# Shaping a nanobody to a Daphnia SAM domain-containing protein

The nanobody covers a mostly helical surface on a SAM domain-containing protein from Daphnia, where basic side chains lie beside aromatic and small polar residues and an aspartate. All structures are computed, as is every verdict on whether binding strengthens, weakens or holds; nothing is measured.

Target sequence: MPSITKEMNTSGDNLNPAKPKPKATRPKPVYLWTTYDVQKWFRRHCSDFYTVYSDKMIQNGICGRALLRMNDISLERLGIQNAEHREEIWRQITKLRLKADILEMKDMEIRCKLNQEYKA

Starting nanobody: EVQLQASGGGLVQPGGSLRLSCAASGISVSSYLMSWYRQAPGKQREVVATIKSSGSAGYQDSVEGRFTISRDMAKNTVYLQMNSLKPEDTAVYFCNADDGEIDGDEYWGQGTQVTVSS

Folding the sequences together gives this model.
């Protein structure tokens, strides 16, 4: 019944830039990333490997939840046979997990403050 | 307004060459991750080549050694030089600009048809 204090806003204007997107006030949590969101991240942060491995990630349906669980063994099973490539991709995934954890901590802090204001 | 205008496609025989151009306006190609994608009928769109803002390039395995991505900062244009073309390179080719932010802007150009047949 009562809505969340934030409006949910879905933006999908990738192919039509006629209207500028508003600056993101609430970045999408990684565990909600679609396979397309993962591809954008991979293109940006693993660009040396994007052209070689993007198809393997798409074919295996790697969404945000799957990405956060990846390790050296799962990357090898994905078809990434070069150990140096796996190490670098794993490093970028680790950075992503740390950023995601920090954002969750900030969200919990905001919720705690809002709950205190309700009780006042 | 951001626009990416892709051109240079056409009909070519196997072993031939084409150069695709992606003229950008509203953004600087030096500040964006620029890419070429292609889509053959009945297939998913796939990345062919990328060039980072640093100038470092990456290629799909099937085109490495045959295709070269480059840019001309003065013309604000990205190129794809395609040599030793094969029938499997037949597709609509698209250019893409990505500002590199997770929630940032991404732009697509209109496609240009490349057909490789004897």
């Amino acid at each position: 019944m009562p809505s969340i204090t934030k409006e949910m806003n879905t933006s999908g204007d990738n192919l039509n830039p006629a209207k500028p997107k508003p600056k993101a006030t609430r970045p999408k949590p990684v565990y909600l990333w679609t396979t397309y969101d993962v591809q954008k991240w991979f293109r940006r942060h693993c660009s040396d490997f994007y052209t070689v491995y993007s198809d393997k990630m798409i074919q295996n349906g790697i969404c945000g939840r799957a990405l956060l669980r990846m390790n050296d063994i799962s990357l090898e099973r994905l078809g990434i046979q070069n150990a140096e490539h796996r190490e670098e991709i794993w490093r970028q995934i680790t950075k992503l997990r740390l950023k995601a954890d920090i954002l969750e901590m900030k969200d919990m802090e905001i919720r705690c403050k809002l709950n205190q204001e309700y009780k006042a | 307004e951001v626009q990416l205008q892709a051109s240079g496609g056409g009909l070519v025989q196997p072993g031939g060459s084409l150069r695709l151009s992606c003229a950008a306006s509203g953004i600087s190609v030096s500040s964006y991750l620029m890419s070429w994608y292609r889509q053959a009928p009945g297939k998913q769109r796939e990345v062919v080549a990328t060039i980072k803002s640093s100038g470092s390039a990456g290629y799909q395995d099937s085109v490495e050694g045959r295709f070269t991505i480059s840019r001309d900062m003065a013309k604000n244009t990205v190129y794809l030089q395609m040599n030793s073309l094969k029938p499997e390179d037949t597709a609509v080719y698209f250019c893409n600009a990505d500002d590199g932010e997770i929630d940032g802007d991404e732009y697509w150009g209109q496609g240009t048809q490349v057909t490789v047949s004897s």

Numbering is sequential along each chain, not by an antibody scheme. Residues belong to the nanobody unless marked as the target's.

At the start, L33 in the CDR1 loop, framework Y37, and D98 and E106 in CDR3 surround target R43. Framework V47 and CDR2 cover target S47, D48, Y50 and T51. Each round makes replacements in the parent, the best design so far, and they carry forward only if the variant becomes the new parent.

## Round 1

Q: What does L33W+G58R+E106P do?

A: Predicted affinity falls, and no reliable pose emerges. In the parent, L33 rests against target R43, while E106 pairs with that arginine and hydrogen-bonds to target Y36. Proline's side chain can make neither polar contact, though the other replacements may also hurt.

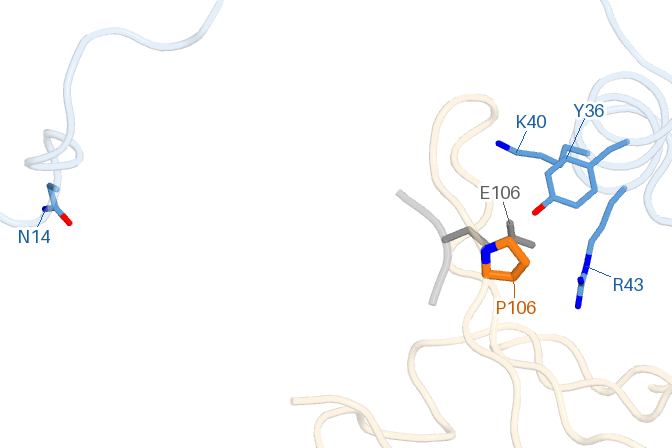
E106P near target Y36, K40 and R43, with the old side chain gray, the new one orange and target residues blue. Dashes in these pictures mark polar contacts in a single prediction; a bond that most other predictions lack is treated as absent in the text.

## Round 2

Q: How does N96D+I102V+D105W fare?

A: It is a poorer predicted binder, with an uncertain placement. I102 lies against target W33 and W41, which a shorter valine may reach less well. N96 only grazes target R43 and D105 has no steady partner, but their effects cannot be separated out.

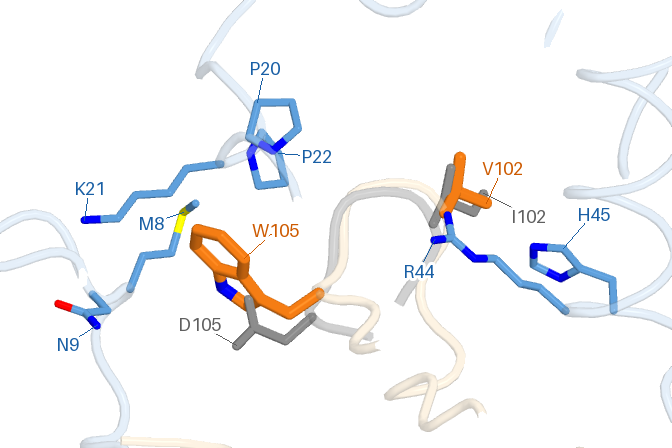
I102V and D105W with target residues including P20, K21, R44 and H45.

## Round 3

Q: What follows from D103F alone?

A: It is predicted to be deleterious. D103 merely brushes target A24, and the variant has no trustworthy pose, so contacts do not explain the cost of trading a charge for an aromatic ring.

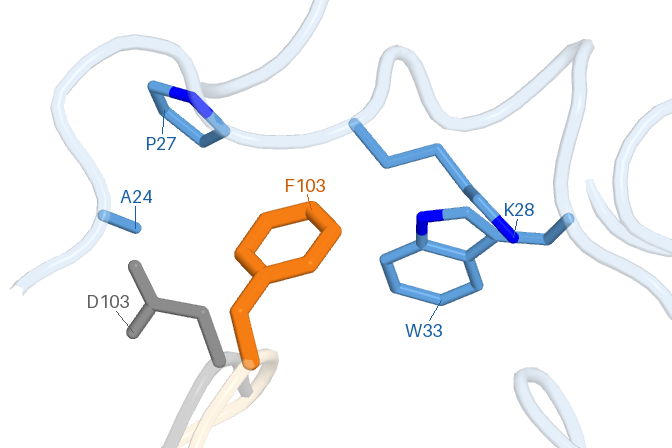
D103F laid onto the parent's pose, near target A24, P27, K28 and W33.

## Round 4

Q: Where does L33F+D103E+Y107L stand?

A: It comes out behind in the prediction, without a settled pose. Phenylalanine may fit against target R43 less well than leucine, although the two CDR3 replacements, at sites with little or no target contact, could contribute.

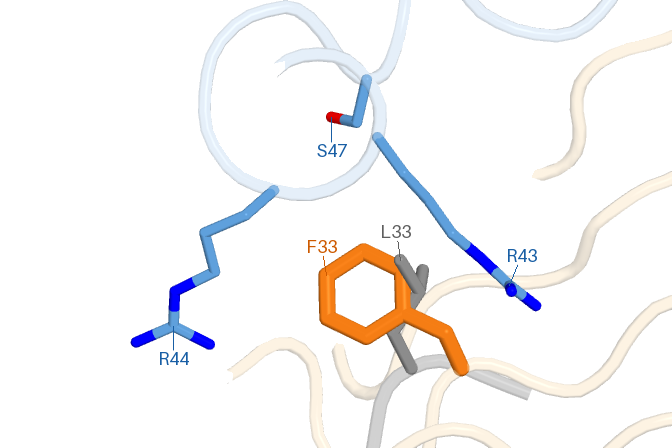
L33F beside target R43, R44 and S47.

## Round 5

Q: What happens with S56R+G100K+E106D?

A: Predicted affinity rises sharply, and this becomes the parent. In CDR2, R56 forms a salt bridge with target D48, which serine hardly reached. K100 lays its long side chain against target R44, where glycine offered little. D106 keeps glutamate's bonds to target Y36 and R43.

The pose shifts too: the G104 backbone hydrogen-bonds to target R44, D105 pairs with target K40, and framework W108 hydrogen-bonds to target Y36. The shorter acid may draw CDR3 closer, but this round cannot apportion the credit.

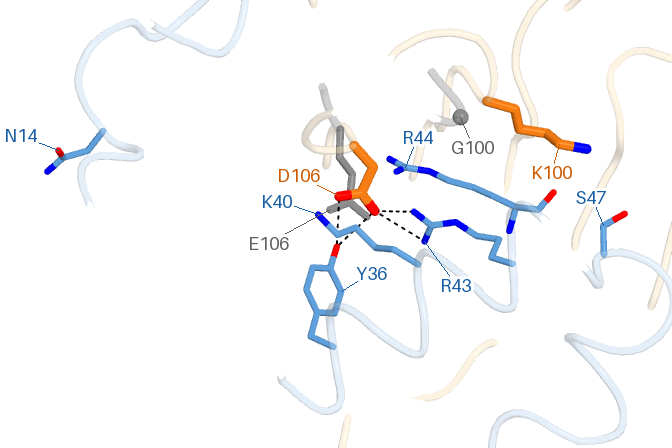
E106D and G100K with target Y36, K40, R43 and R44.

## Round 6

Q: How does S35D+D98N+I102L compare with this parent?

A: It is a far poorer predicted binder and cannot be placed reliably. D98 forms salt bridges with target R43 and R44, so neutralizing it is a likely cause. S35 and I102 make little or no contact.

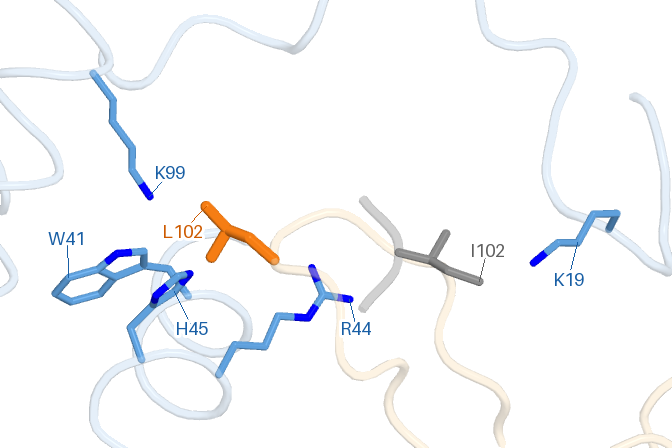
I102L laid onto the parent's pose, near target W41, R44 and H45.

## Round 7

Q: What is the effect of I102Y+D105E+D106S?

A: Predicted affinity falls steeply, leaving the pose unresolved. Serine lacks the charge that pairs D106 with target R43, and lengthening D105 may disturb its salt bridge to target K40. The tyrosine's share is unknown.

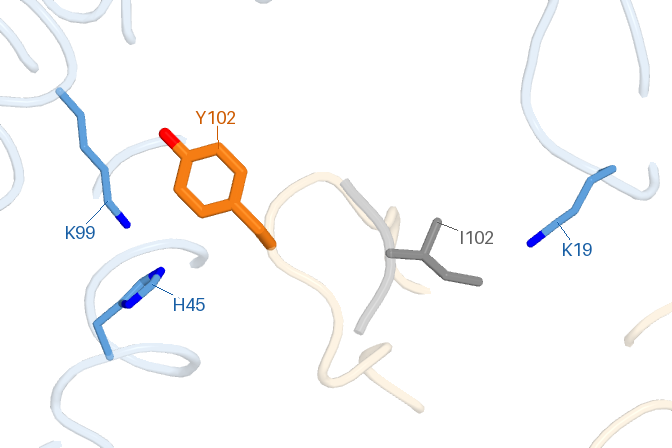
I102Y laid onto the parent's pose, near target K19, H45 and K99.

## Round 8

Q: What about L33Y+R56N+I102Y?

A: The set is predicted to be strongly deleterious, and gives no dependable complex. Asparagine cannot keep the R56 salt bridge with target D48, and a ring at position 33 may crowd target R43.

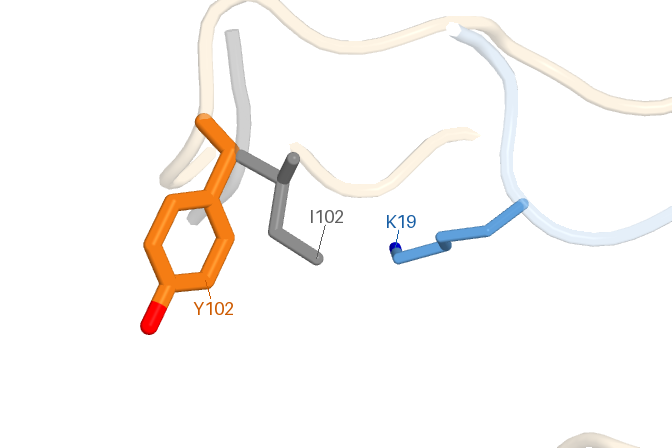
I102Y laid onto the parent's pose, beside target K19.

## Round 9

Q: How does G58K+N96I+G104A turn out?

A: It finishes far behind in the prediction, with no clear pose. G104 bonds to target R44 through its backbone, perhaps in a shape that favors glycine. G58 and N96 only skim target T51 and R43, respectively, but their replacements may fit poorly too.

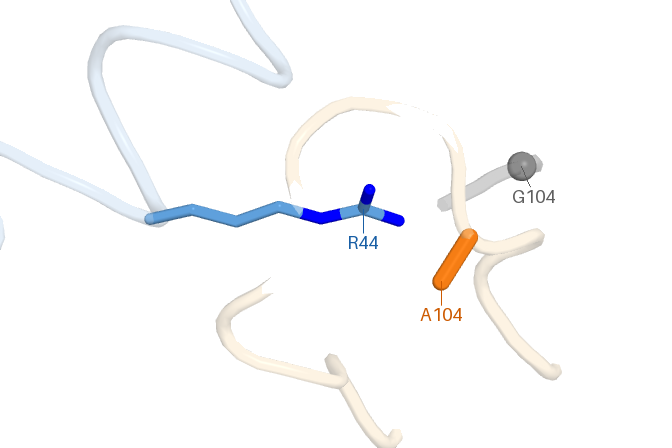
G104A beside target R44.

## Round 10

Q: What does T50E+G58S+D98E bring?

A: Predicted affinity drops greatly, and the placement is uncertain. Glutamate puts a long, charged side chain where T50 nestles against target T51. D98E keeps the charge facing target R43 and R44 but may misplace it.

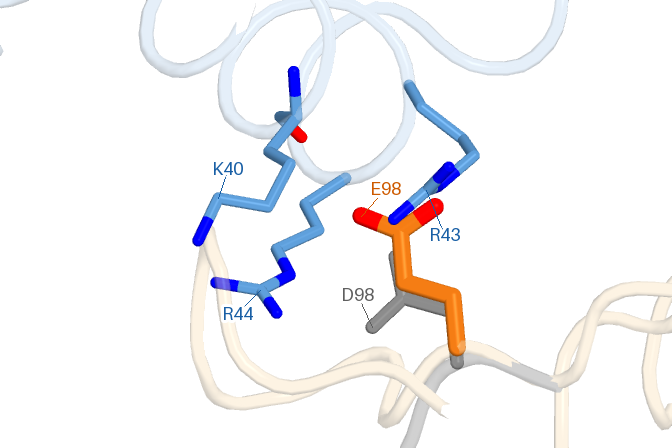
D98E laid onto the parent's pose, near target K40, R43 and R44.

## Round 11

Q: What does D106E do by itself?

A: It makes a much poorer predicted binder, lacking a reliable pose. D106 bonds to target Y36 and R43, as glutamate did in the starting design. With charge unchanged, the inference is that this parent's shifted arrangement needs the shorter acid.

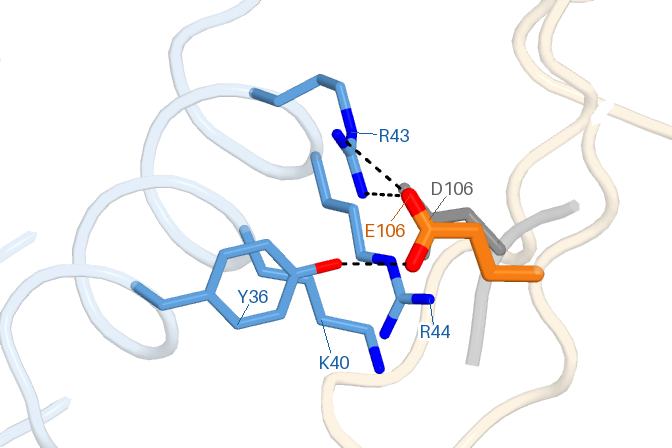
D106E with target Y36, K40, R43 and R44.

## Round 12

Q: How does L33I+K52Q+E101D fare?

A: It comes out ahead in the prediction and becomes the parent. I33 keeps leucine's contact with target R43. Q52 still rests against target S47, but gives up lysine's hydrogen bond there and exchanges the salt bridge to target D48 for a hydrogen bond. A neutral amide may suffice because R56 already pairs with that acid.

Neither acid at position 101 has a steady partner. As the pose shifts, T50 gains contact with target Y50, and Q44 leaves target I58. No single replacement can claim the gain.

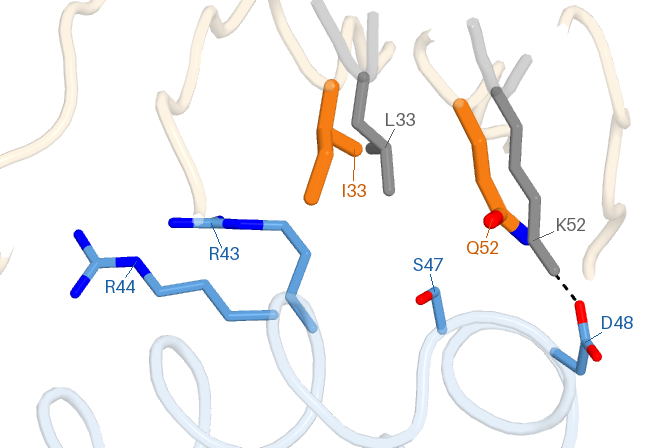
K52Q and L33I with target R43, R44, S47 and D48.

## Round 13

Q: What follows from S28T+R56S+K100G?

A: Predicted affinity falls sharply. S56 loses the salt bridge to target D48, and G100 scarcely reaches target R44. In the shifted pose, T50 parts from target Y50 and T51. A new bond from the I102 backbone to target R44 apparently cannot compensate. Position 28 has no steady contact either way.

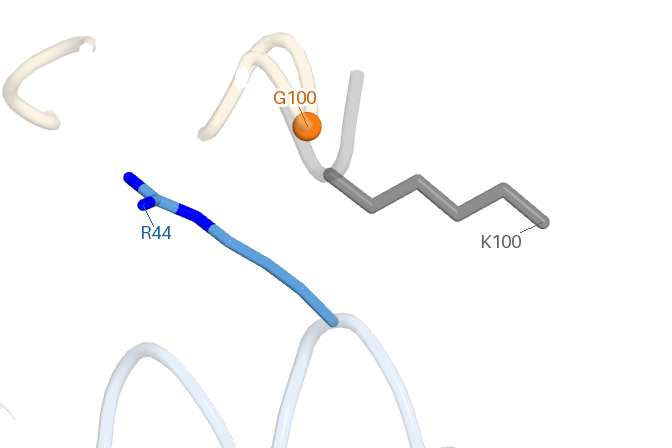
K100G beside target R44.

## Round 14

Q: Where does D106G alone stand?

A: It is predicted to be highly deleterious, and no convincing pose results. Glycine removes the carboxylate that links target Y36 and R43. Together with round 11, this suggests that both the acid and its reach matter.

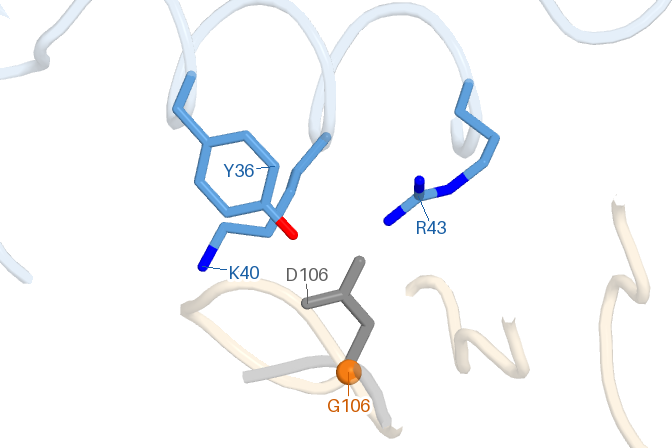
D106G laid onto the parent's pose, near target Y36, K40 and R43.

## Round 15

Q: What happens with I27Y+T50P+R56G?

A: The variant trails far behind in the prediction, its pose undetermined. Glycine forfeits the R56 pairing with target D48, and proline may distort the strand where T50 meets target Y50 and T51. I27 has no steady contact to lose.

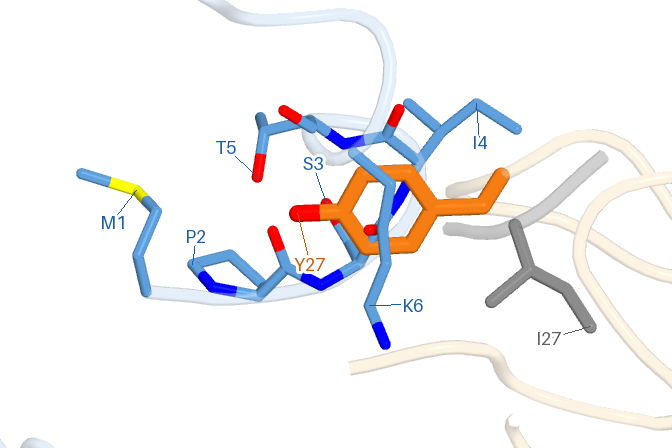
I27Y laid onto the parent's pose, near target M1 through K6.

## Round 16

Q: What is the effect of Q52K+R56S+K100G?

A: Predicted affinity falls. K52 regains its hydrogen bond to target S47 and salt bridge to target D48, while positions 50, 56, 100 and 102 change contacts as in round 13. The loss is milder here, perhaps because lysine partly stands in for R56, though S28T is also absent.

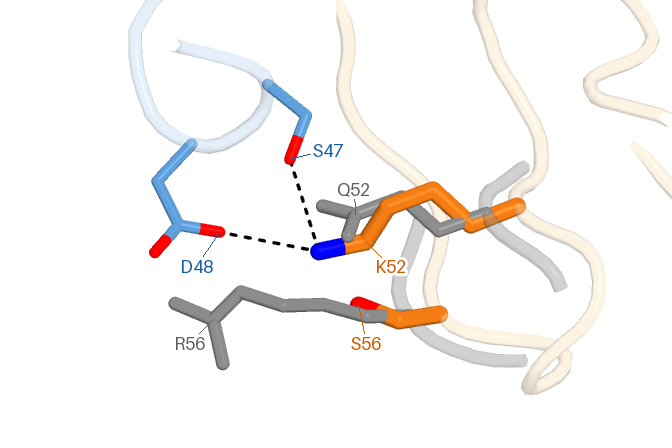
Q52K and R56S beside target S47 and D48.

## Round 17

Q: How does Y59G+D98N+G104R turn out?

A: It is a far poorer predicted binder, with no credible placement. Neutralizing D98 and adding arginine at position 104 probably suits the basic target K40, R43 and R44 badly. Y59 bonds to target T51 through its backbone, which glycine might loosen.

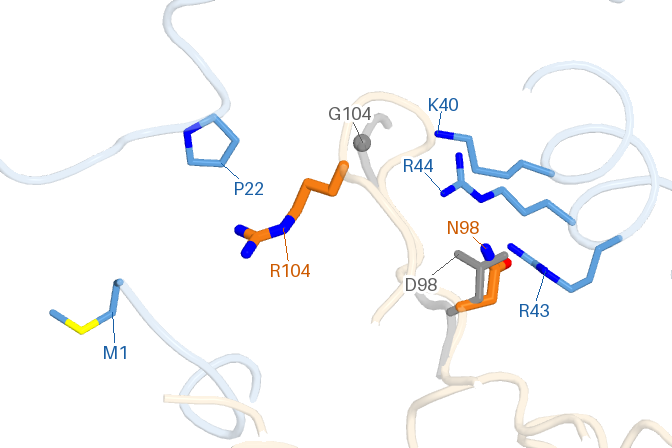
D98N and G104R laid onto the parent's pose, near target K40, R43 and R44.

## Round 18

Q: What does I33L+Q52K+R56S bring?

A: Predicted affinity falls a long way. L33 still meets target R43 and K52 pairs with target D48, but S56 loses hold of that acid, and the shifted pose separates T50 from target Y50. Lysine thus seems no dependable substitute for R56. The contacts do not explain why this loss exceeds that of round 16.

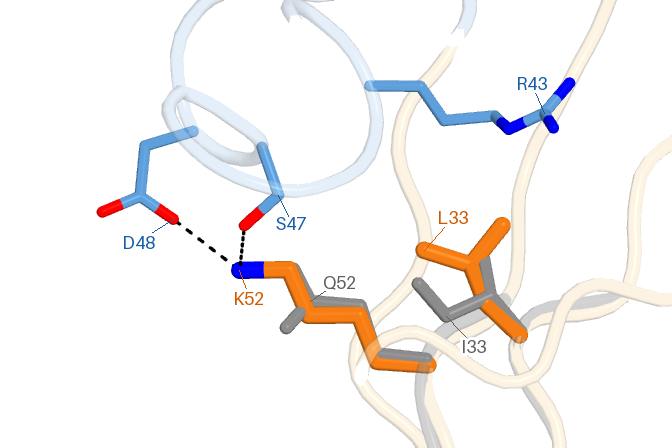
Q52K and I33L near target R43, S47 and D48, with the parent laid onto the new pose.

## Round 19

Q: What does I102E do alone?

A: It is predicted to be beneficial and is kept. Isoleucine only grazes target R44, whereas glutamate hydrogen-bonds to target H45 in a shifted pose. An acidic hydrogen-bond acceptor plausibly suits this basic stretch better than a hydrocarbon does.

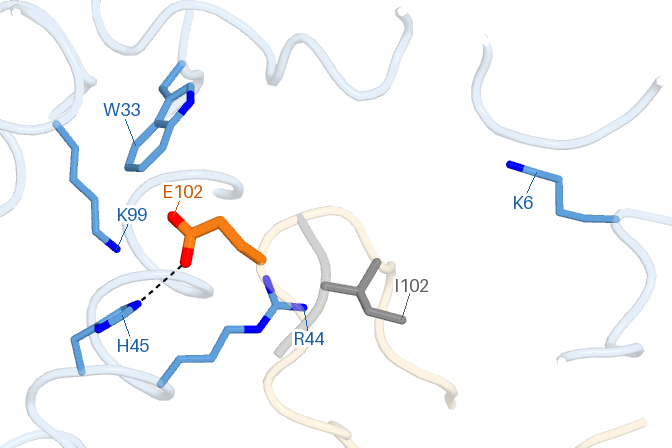
I102E with target W33, R44, H45 and K99.

## The resulting design

The best design overall comes from round 19. It carries L33I+K52Q+S56R+G100K+E101D+I102E+E106D and is a far better predicted binder than the start, with a confidently modelled interface.

Final sequence: EVQLQASGGGLVQPGGSLRLSCAASGISVSSYIMSWYRQAPGKQREVVATIQSSGRAGYQDSVEGRFTISRDMAKNTVYLQMNSLKPEDTAVYFCNADDKDEDGDDYWGQGTQVTVSS

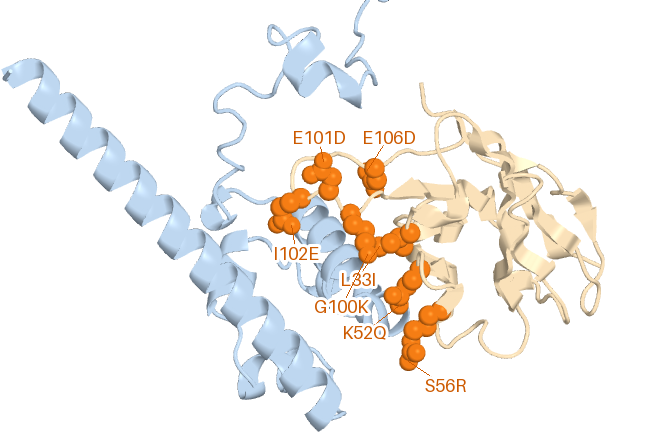
The whole final complex, target pale blue and nanobody pale orange, with side chains that differ from the start as orange spheres.

## What this target wants

The predictions favor an acidic CDR3 against the target's basic helix: D98 at target R43 and R44, D105 at target K40, D106 at target Y36 and R43, and E102 at target H45. Single replacements give the firmest evidence, preferring aspartate to glutamate or glycine at 106, and glutamate to isoleucine at 102.

At target D48 they favor a long, positive R56 with a polar Q52, although these were changed only in combinations. The preferred model also has aliphatic I33 against the target's arginines, with Y37, V47, T50 and the Y59 backbone covering target Y50 and T51. W108 bonds to target Y36, and the D101 and G104 backbones to target R44.

The predictions argue against changing D106 or, at least in the starting design, putting phenylalanine at 103. Less directly, they disfavor replacing R56, D98, T50 or G104, and placing an aromatic ring at 33. Matching the target's charge appears to help most when the side chain also has the length to fit.